Biochemist: The site on this valyl-tRNA synthetase modifier from Straboviridae is largely helical, with acidic and greasy side chains lying close together. How does a nanobody cover the hydrocarbon without stranding the charges away from water?

Structural biologist: We can follow that through successive mutations. The structures and outcomes are all computed rather than measured, so experiments might tell a different story.

Biochemist: The target sequence is: MKYLIALLFVPMISIGTPMEDAINAAKYFCKEDKECIDILAIELDSSYYEGTKDSKNKNKYAALKKKETSLEDLCEKAPDSGICETYKLALMERYIAGITR

The starting nanobody is: QVQLVESGGGLVQAGGSLRLSCAASGRTSSIKVMAWFRQAPGKEREFVAAVARGGRARYADSVKGRFTISRDNAKNTVFLQMNSLKPEDTAVYYCAASDYDRSGEPTFFLSYWGQGTQVTVSS

The predicted pose of the binder on its target:
């Protein structure tokens, strides 16, 4: 069900620093696992930072498409493709937040 | 498939500095995050710092402003510059890495660990 997946993928409203937003996003995947949170948050924040580096690109659609393509194979070997695709969407959301700043 | 080797530990007086290195070898193209953890005697292992391939870094509160993590992607080497060392920093320091090949759940598992290097800070 597409809207059940959308409910699991709650849009992250920016309420703090980019790192705080990345930590909150990581908690969806890591629950209470602090080591997981510490590592996933830096991956998510790196995606935001990449977006900020692209914010002056006059063709943001092309930049977004390039970022999406760079993640194309991320979930190819995933035992749980649903959770991995949700994480891919989280990476794209962080990138979008960065490129729109 | 990835080996991590730490170096640069030793004995240093409080207020001093050390620079740790961790070299990765093997199938290193899949490494995305490299990190330092530490474990003092009788304590649980704790996070120190991590750095993504693009250079973004995160630090434990206890080391912010004193420690700097950096990464040479061409040499697959991560460094930890430790300044203003305190006796509380005494621990075995471990290099760790995550990779893209551990799919499924986001690659949140630290898949590879080094043997550790001892850092001792005397008062």
């Amino acid at each position: 069900m597409k809207y059940l997946i959308a409910l699991l993928f709650v849009p992250m409203i920016s309420i703090g620093t980019p790192m705080e937003d990345a930590i909150n996003a990581a908690k969806y995947f890591c629950k209470e696992d602090k080591e997981c949170i510490d590592i996933l948050a830096i991956e998510l924040d790196s995606s935001y930072y990449e977006g900020t580096k692209d914010s002056k690109n006059k063709n943001k659609y092309a930049a977004l498409k390039k970022k999406e393509t760079s993640l194309e194979d991320l979930c190819e070997k995933a035992p749980d493709s649903g959770i991995c695709e949700t994480y891919k969407l989280a990476l794209m959301e962080r990138y979008i937040a960065g490129i729109t700043r | 498939q990835v080996q991590l080797v730490e170096s640069g530990g030793g004995l240093v007086q409080a207020g001093g500095s050390l620079r740790l290195s961790c070299a990765a070898s093997g199938r290193t193209s899949s490494i995305k995050v490299m990190a330092w953890f530490r474990q003092a005697p009788g304590k649980e292992r704790e996070f120190v710092a991590a750095v993504a391939r693009g250079g973004r870094a995160r630090y434990a509160d206890s080391v912010k402003g004193r420690f700097t993590i950096s990464r040479d992607n061409a040499k697959n080497t991560v460094f930890l510059q430790m300044n203003s060392l305190k006796p509380e920093d005494t621990a075995v320091y471990y290099c760790a890495a995550s990779d893209y090949d551990r799919s499924g759940e986001p690659t949140f598992f630290l898949s590879y660990w080094g043997q550790g290097t001892q850092v001792t800070v005397s008062s």

Numbering runs sequentially along each chain, not by an antibody scheme. Each step mutates the incumbent, the best design so far. We begin with serine in place of the binder's Ala50, a CDR2 residue that grazes the target's Ile39. Is this variant predicted to retain less affinity?

Structural biologist: Yes, less is predicted, and no reliable binding geometry emerges. A hydroxyl may be poorly accommodated beside that hydrophobic side chain.

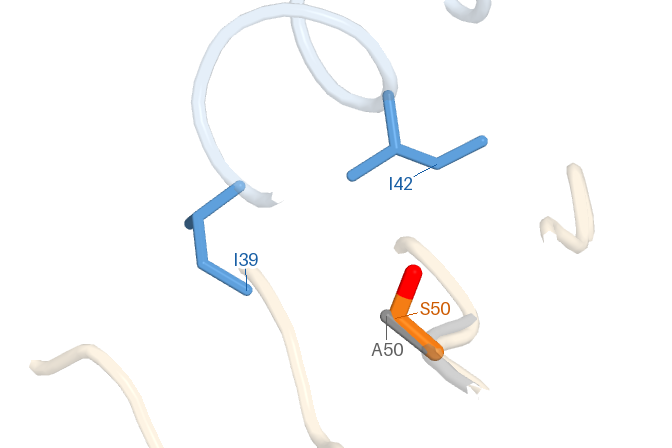
Serine replaces Ala50 near the target's Ile39 and Ile42, with the old side chain gray, the new one orange and target residues blue. Each close-up shows one of several predicted models, with close polar atoms joined by dashes; the description keeps to bonds found in a majority of the models.

Biochemist: Next come serine in place of Arg56 in CDR2 and leucine in place of Ser103 in CDR3. The arginine forms a salt bridge with the target's Asp45 and rests on Ser46 and Tyr49; Ser103 hydrogen-bonds to the target's backbone at Lys77 and Ala78. Would these be expected to raise or lower binding?

Structural biologist: Neither, by prediction. The binder shifts, bringing Ser56 against the target's Glu50 and Leu103 against its Cys84 and Tyr87. New packing may offset the lost polar bonds, but the mutations cannot be judged separately.

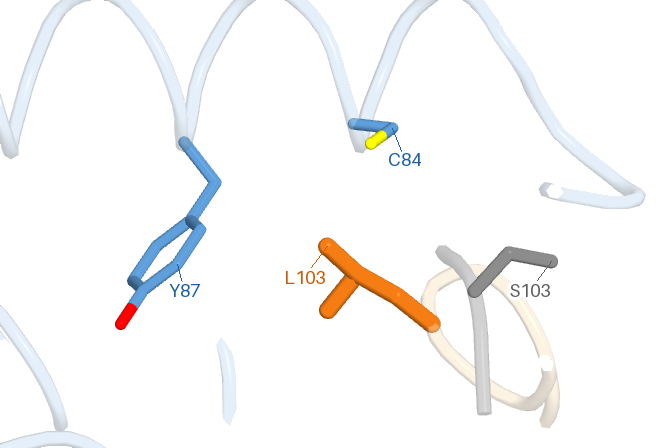
Leucine replaces Ser103 beside the target's Cys84 and Tyr87.

Biochemist: Phe108 in CDR3 lies against the target's Leu40. Is tyrosine in its place modelled as affinity-enhancing, affinity-reducing or neutral?

Structural biologist: Neutral, by prediction. The tyrosine only brushes the target's Cys36, so the original contact with Leu40 may be worth little.

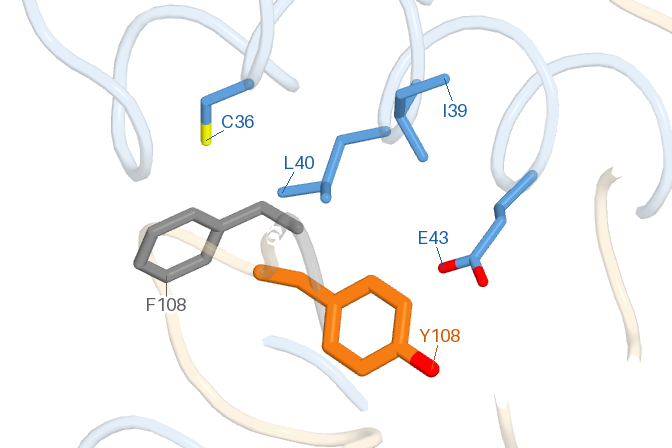
Tyrosine replaces Phe108 near the target's Cys36, Ile39 and Leu40.

Biochemist: Its neighbor Thr107 just reaches the target's Leu40. Does glutamine in its place hurt or help?

Structural biologist: Neither, in the model. Glutamine finds no lasting partner, and there was probably little to lose.

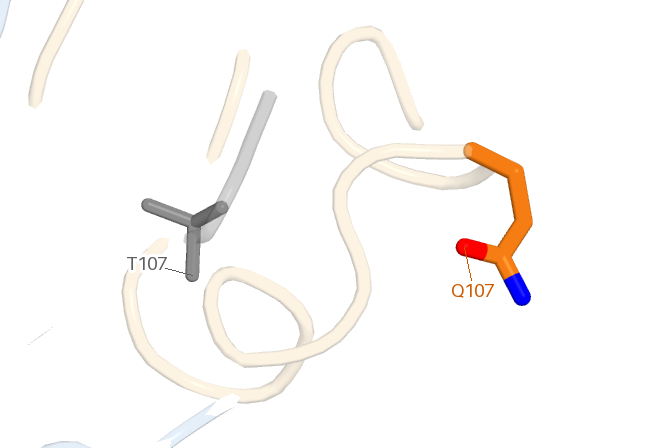
Glutamine replaces Thr107, with no target residue close enough to draw.

Biochemist: Take glutamate in place of Arg58 in CDR2, with valine in place of Tyr100 in CDR3. The arginine pairs with the target's Asp38, and the tyrosine leans on its Leu74. Is that an improvement?

Structural biologist: No, a predicted setback, with the docking left uncertain. Glutamate could be repelled by Asp38, and valine offers less surface than the ring. Either or both may be responsible.

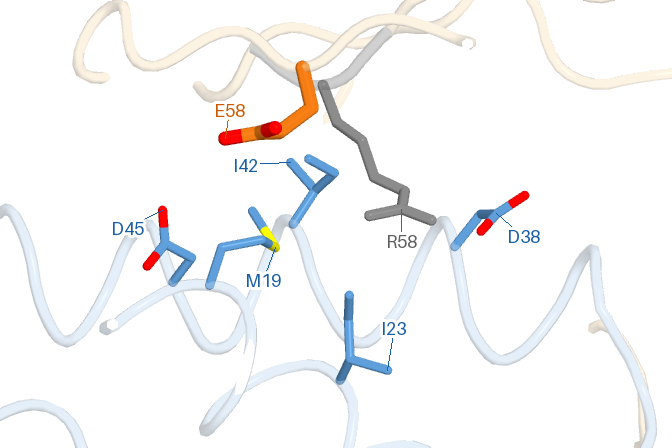
Glutamate replaces Arg58 near the target's Ile23, Asp38 and Ile42.

Biochemist: Now glycine in place of Phe108, the ring on the target's Leu40. Is it predicted to retain less affinity?

Structural biologist: No, about the same is expected. Glycine makes no steady contact, but the binder shifts and its framework Phe37 meets the target's Ile39. With tyrosine also tolerated, this position seems to contribute little. The starting design remains the incumbent.

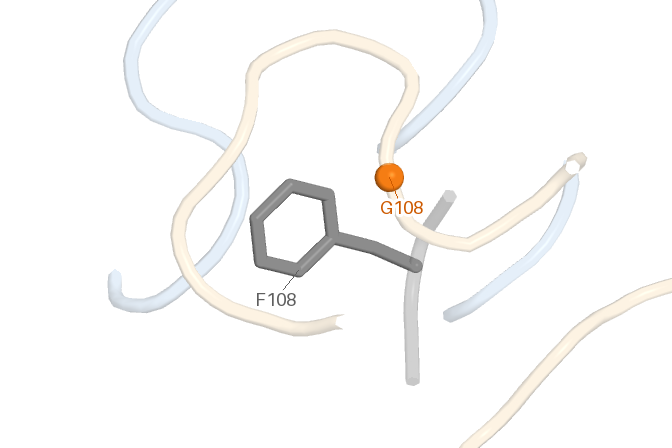
Glycine replaces Phe108, with no target residue close enough to draw.

Biochemist: Arg56 bridges to the target's Asp45. Would leucine in its place be expected to raise or lower binding?

Structural biologist: It is predicted to lower it, and the model cannot place the binder with confidence. Leucine has nothing to offer a carboxylate, which may leave Asp45 covered but unpaired.

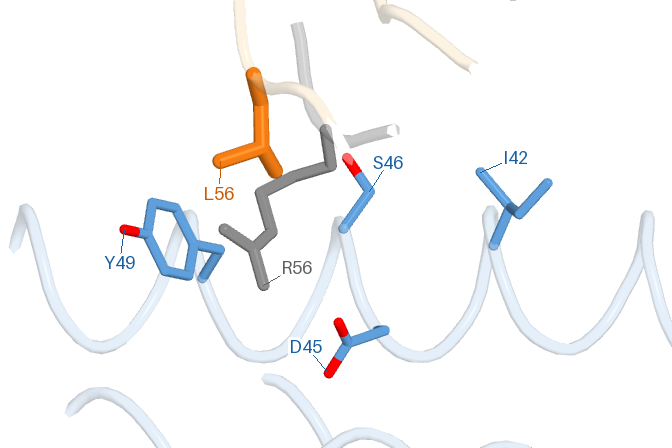
Leucine replaces Arg56 near the target's Asp45, Ser46 and Tyr49.

Biochemist: How would you classify asparagine in place of that same Arg56, together with phenylalanine in place of Leu110, a CDR3 residue touching the target's Ile39?

Structural biologist: Affinity-reducing, as modelled. There is no dependable structure to explain why, and this result cannot assign blame to either mutation.

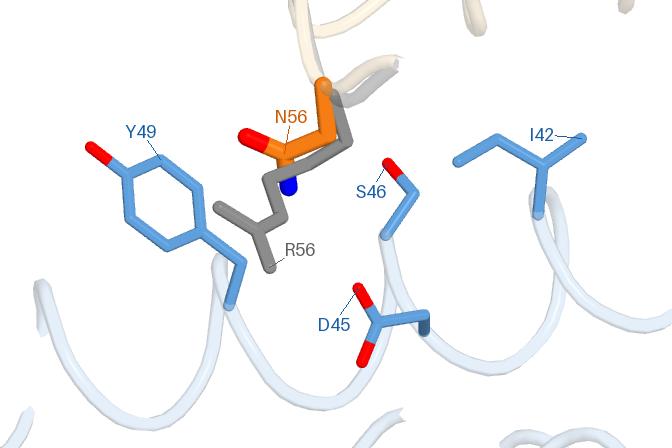
Asparagine replaces Arg56 near the target's Asp45, Ser46 and Tyr49.

Biochemist: Ala52 in CDR2 lightly contacts the target's Ile42 and Ser46. Does arginine in its place hurt or help?

Structural biologist: It is predicted to hurt, and no clear docking remains. Arginine is probably too bulky this close to the helix, even with acids nearby.

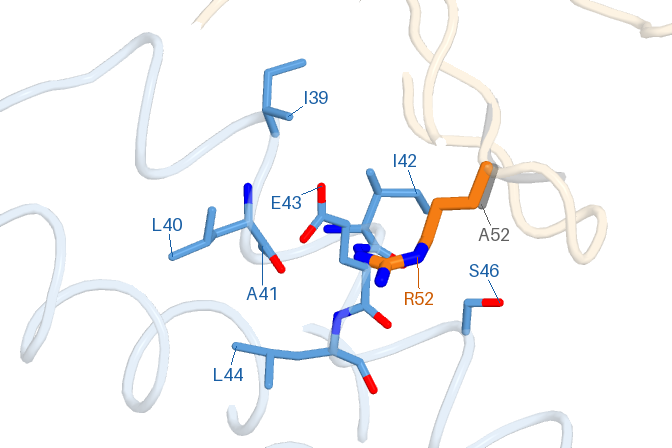
Arginine replaces Ala52 near the target's Ile42, Glu43 and Ser46.

Biochemist: Is isoleucine in place of Arg56, the partner of the target's Asp45, an improvement?

Structural biologist: No, the prediction is worse, without a trustworthy geometry. Together with leucine, that suggests pure hydrocarbon is a poor neighbor for Asp45.

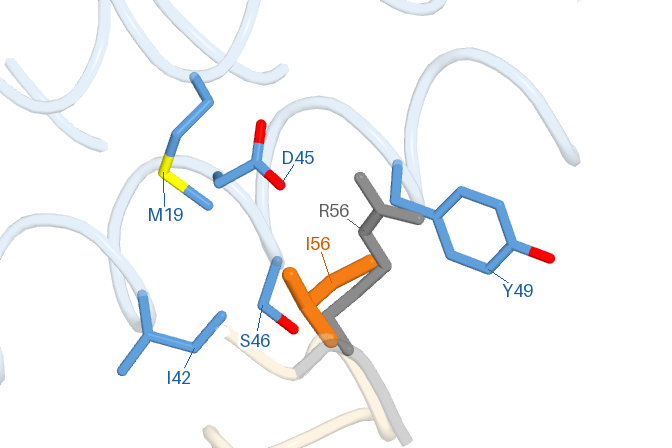
Isoleucine replaces Arg56 near the target's Asp45, Ser46 and Tyr49.

Biochemist: Ser98 in CDR3 skims the target's Ile39. With threonine in its place, is the binder expected to retain less affinity?

Structural biologist: No, the computed affinity is similar. Threonine skims Ile39 too, so its extra methyl apparently adds little.

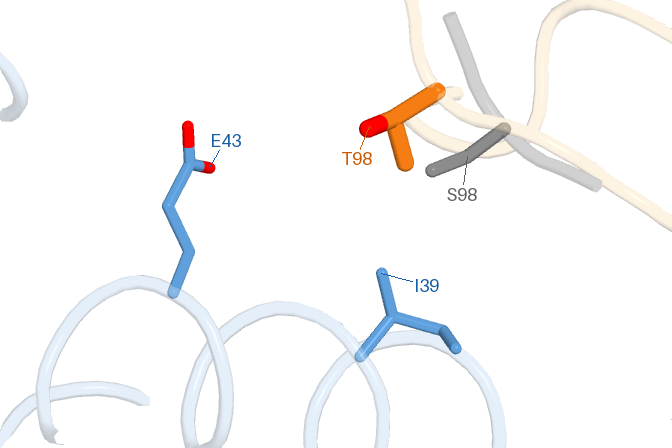
Threonine replaces Ser98 near the target's Ile39 and Glu43.

Biochemist: Pro106 in CDR3 nestles among the target's Phe29, Leu40, Ile83 and Tyr87. Would threonine in its place be predicted to raise or lower binding?

Structural biologist: Neither, according to the prediction, though the variant's placement is doubtful. The contacts cannot explain this tolerance, so I would read little into it. We keep the starting design.

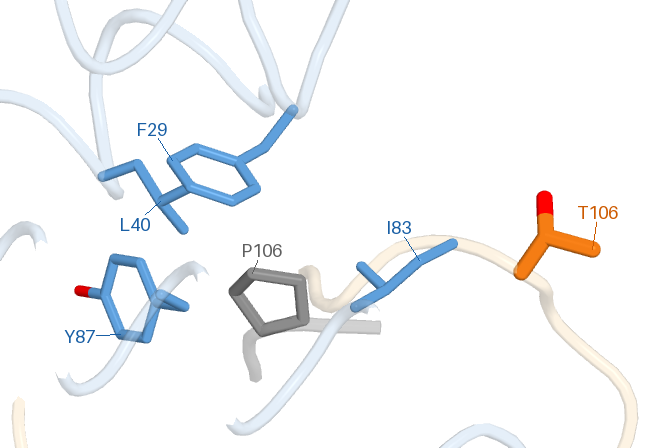
Threonine replaces Pro106 near the target's Phe29, Leu40, Ile83 and Tyr87.

Biochemist: Within CDR2, consider glutamate in place of Arg53, which has no steady target contact, and asparagine in place of Arg56, which bridges to the target's Asp45. How do you classify the pair?

Structural biologist: Affinity-enhancing, by a large predicted margin, and this becomes the incumbent. The binder shifts. Asn56 hydrogen-bonds to the target's Asp45 and touches Met19, while Glu53 makes a backbone hydrogen bond to the target's Ser46 and lies against Tyr49 and Glu50. The binder's Lys32, in CDR1, gains a salt bridge to Glu50, though its framework lets go of the target's Glu35.

Shedding the long arginines may let CDR2 sit closer to the helix, despite the like charges of Glu53 and Glu50. Asparagine also featured in a variant predicted to be weaker, so the credit belongs to the pair.

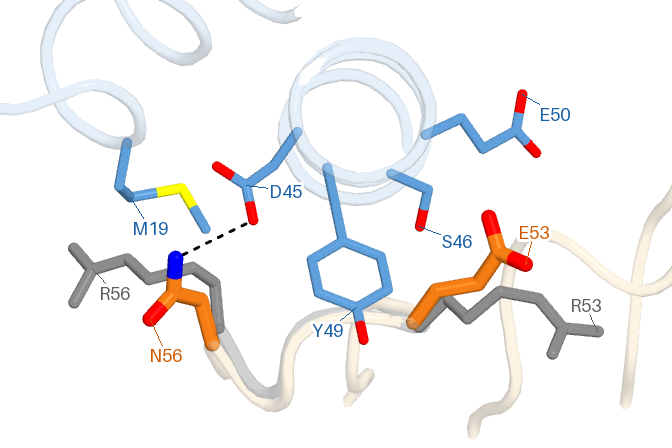
Glutamate replaces Arg53 and asparagine replaces Arg56 beside the target's Met19, Asp45, Ser46, Tyr49 and Glu50.

Biochemist: In this incumbent, Ala52 rests against the target's Ile42 and Asp45. Does serine in its place hurt or help?

Structural biologist: It helps in the model, and is carried forward. Serine keeps those contacts, reaches the target's Ser46 and hydrogen-bonds to Asp45. It likely succeeds by satisfying the carboxylate while staying small, unlike the arginine tried in the earlier arrangement.

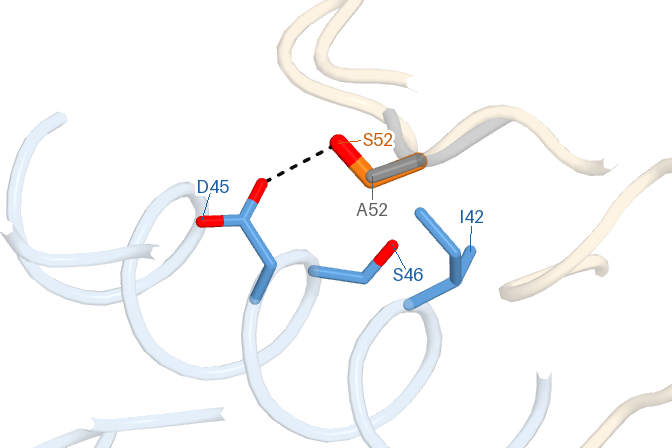
Serine replaces Ala52 beside the target's Ile42, Asp45 and Ser46.

Biochemist: Arg102 in CDR3 forms a salt bridge with the target's Glu43. Is histidine in its place an improvement?

Structural biologist: No, it is predicted to be roughly equal, so arginine stays. Histidine hydrogen-bonds to Glu43, which may be an adequate substitute. Elsewhere, the binder's Pro106 gains the target's Ile83, while its Leu110 loses Ile39.

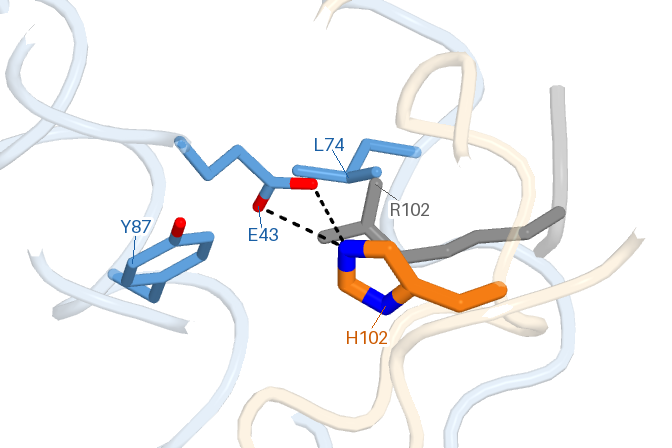
Histidine replaces Arg102 near the target's Glu43, Leu74 and Tyr87.

Biochemist: Next are valine in place of Ala57 in CDR2 and phenylalanine in place of Gly104 in CDR3. The alanine grazes the target's Met19 and Ile42, and the glycine its Leu74 and Cys84. Is this variant predicted to retain less affinity?

Structural biologist: Yes, less is expected. Valine makes the same faint contacts, and phenylalanine settles against Cys84, which does not explain a loss. The loop might need glycine's flexibility, but neither mutation is isolated.

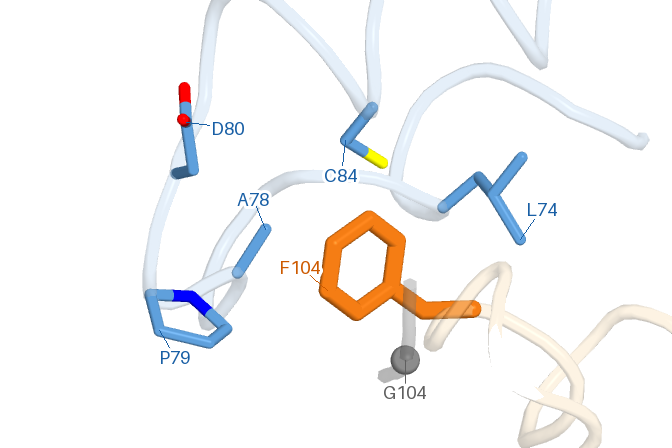
Phenylalanine replaces Gly104 near the target's Leu74, Pro79 and Cys84.

Biochemist: Leu110 lies on the target's Ile39. Would phenylalanine in its place, by itself, be expected to raise or lower binding?

Structural biologist: It is predicted to raise it, giving a new incumbent. The ring stays on Ile39. The binder's Phe109 now meets the target's Glu43 and its framework Asp61 meets Lys34, although its Lys32 approaches the like-charged Lys67. The larger side chain may seat the binder better. Its earlier appearance, in a variant predicted to be weaker, came with another mutation and a different CDR2, so context may matter.

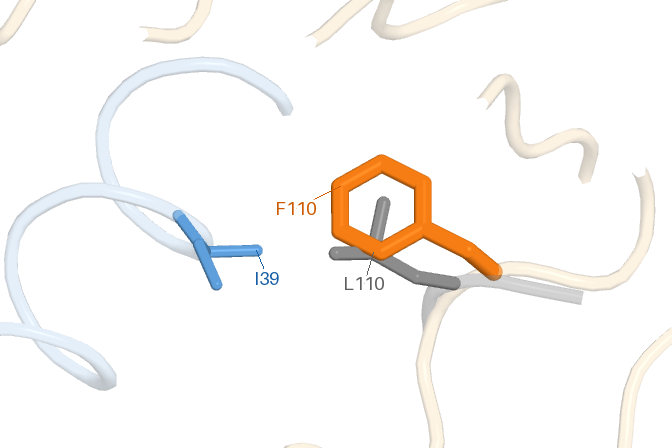
Phenylalanine replaces Leu110 beside the target's Ile39.

Biochemist: Arg102 now touches the target's Leu74 as well as pairing with Glu43. How would you classify lysine in its place?

Structural biologist: Strongly affinity-reducing, by prediction. Lysine holds neither contact, and the binder's Tyr100 comes away from the target's Ser70 and Leu74. Charge alone seems insufficient. Arginine and histidine both have flat hydrogen-bonding groups, which may engage Glu43 while supporting the loop.

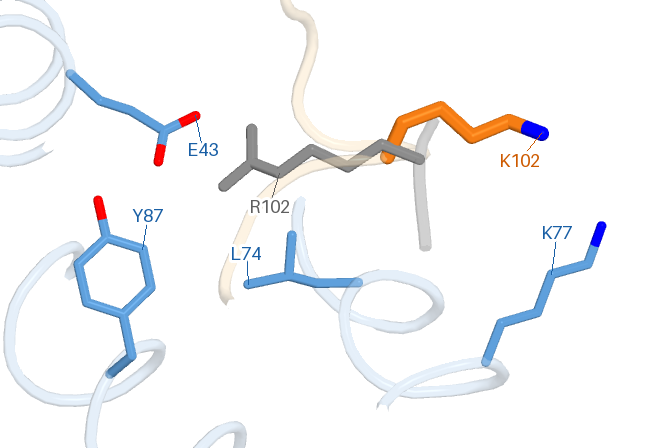
Lysine replaces Arg102 near the target's Glu43, Leu74 and Lys77.

Biochemist: Take methionine in place of Arg102, with its contacts to the target's Glu43 and Leu74, and phenylalanine in place of Pro106, which now has no steady partner. Does that hurt or help?

Structural biologist: It is expected to hurt. Phe106 reaches the target's Phe29, Leu40 and Tyr87, but Met102 only brushes Leu74, and the binder's Tyr100 again loses Ser70 and Leu74. The resemblance to lysine points toward the missing bond with Glu43, though the proline mutation's share is unknown.

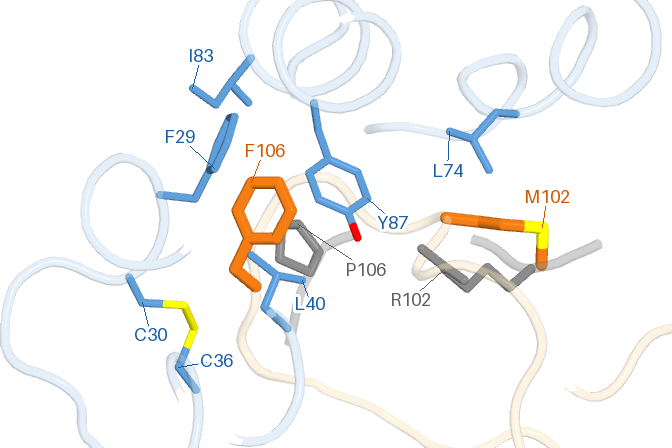
Phenylalanine replaces Pro106 and methionine replaces Arg102 near the target's Phe29, Leu40, Leu74 and Tyr87.

Biochemist: Which design comes out best overall?

Structural biologist: The one carrying Ser52, Glu53, Asn56 and Phe110. It is predicted to bind far better than the start, with a confidently modelled interface. Its sequence is: QVQLVESGGGLVQAGGSLRLSCAASGRTSSIKVMAWFRQAPGKEREFVAAVSEGGNARYADSVKGRFTISRDNAKNTVFLQMNSLKPEDTAVYYCAASDYDRSGEPTFFFSYWGQGTQVTVSS

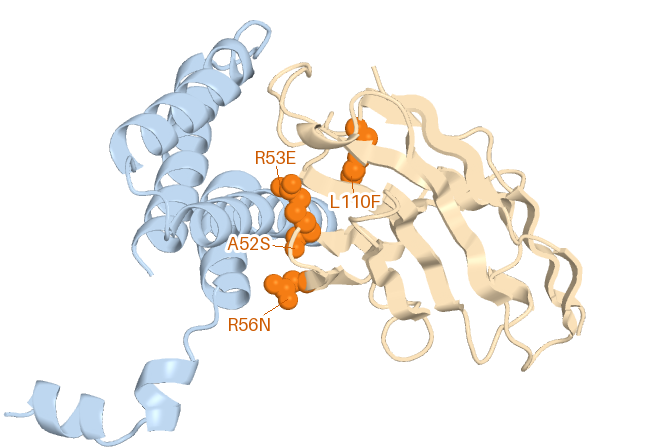
The whole final complex shows the target in pale blue, the binder in pale orange and the side chains that differ from the start as orange spheres.

Biochemist: So what does this target want from a binder?

Structural biologist: The predictions favor a well-fitted polar partner for each main acid. The target's Asp45 takes hydrogen bonds from the binder's compact Ser52 and Asn56, the latter favored together with Glu53. The target's Asp38 pairs with Arg58, its Glu50 with Lys32, and its Glu43 with Arg102, where histidine also appears acceptable.

For the greasy surface, they favor aromatic cover: the binder's Phe47, Phe109 and Phe110 on the target's Ile39, and its Tyr100 across Leu71, Leu74 and Leu91. The binder's small Val33 and Ala50 sit against the target's Ile42. Of these, only Phe110 is shown to improve the prediction by itself, while binder positions 98, 107 and 108 look forgiving, at least in the starting design.

The predictions argue against serine at binder position 50, a long side chain at 52, aliphatic residues at 56, and anything at 102 that lets go of the target's Glu43. They favor judging a side chain by its reach and shape as well as its charge, and in the company of its neighbors.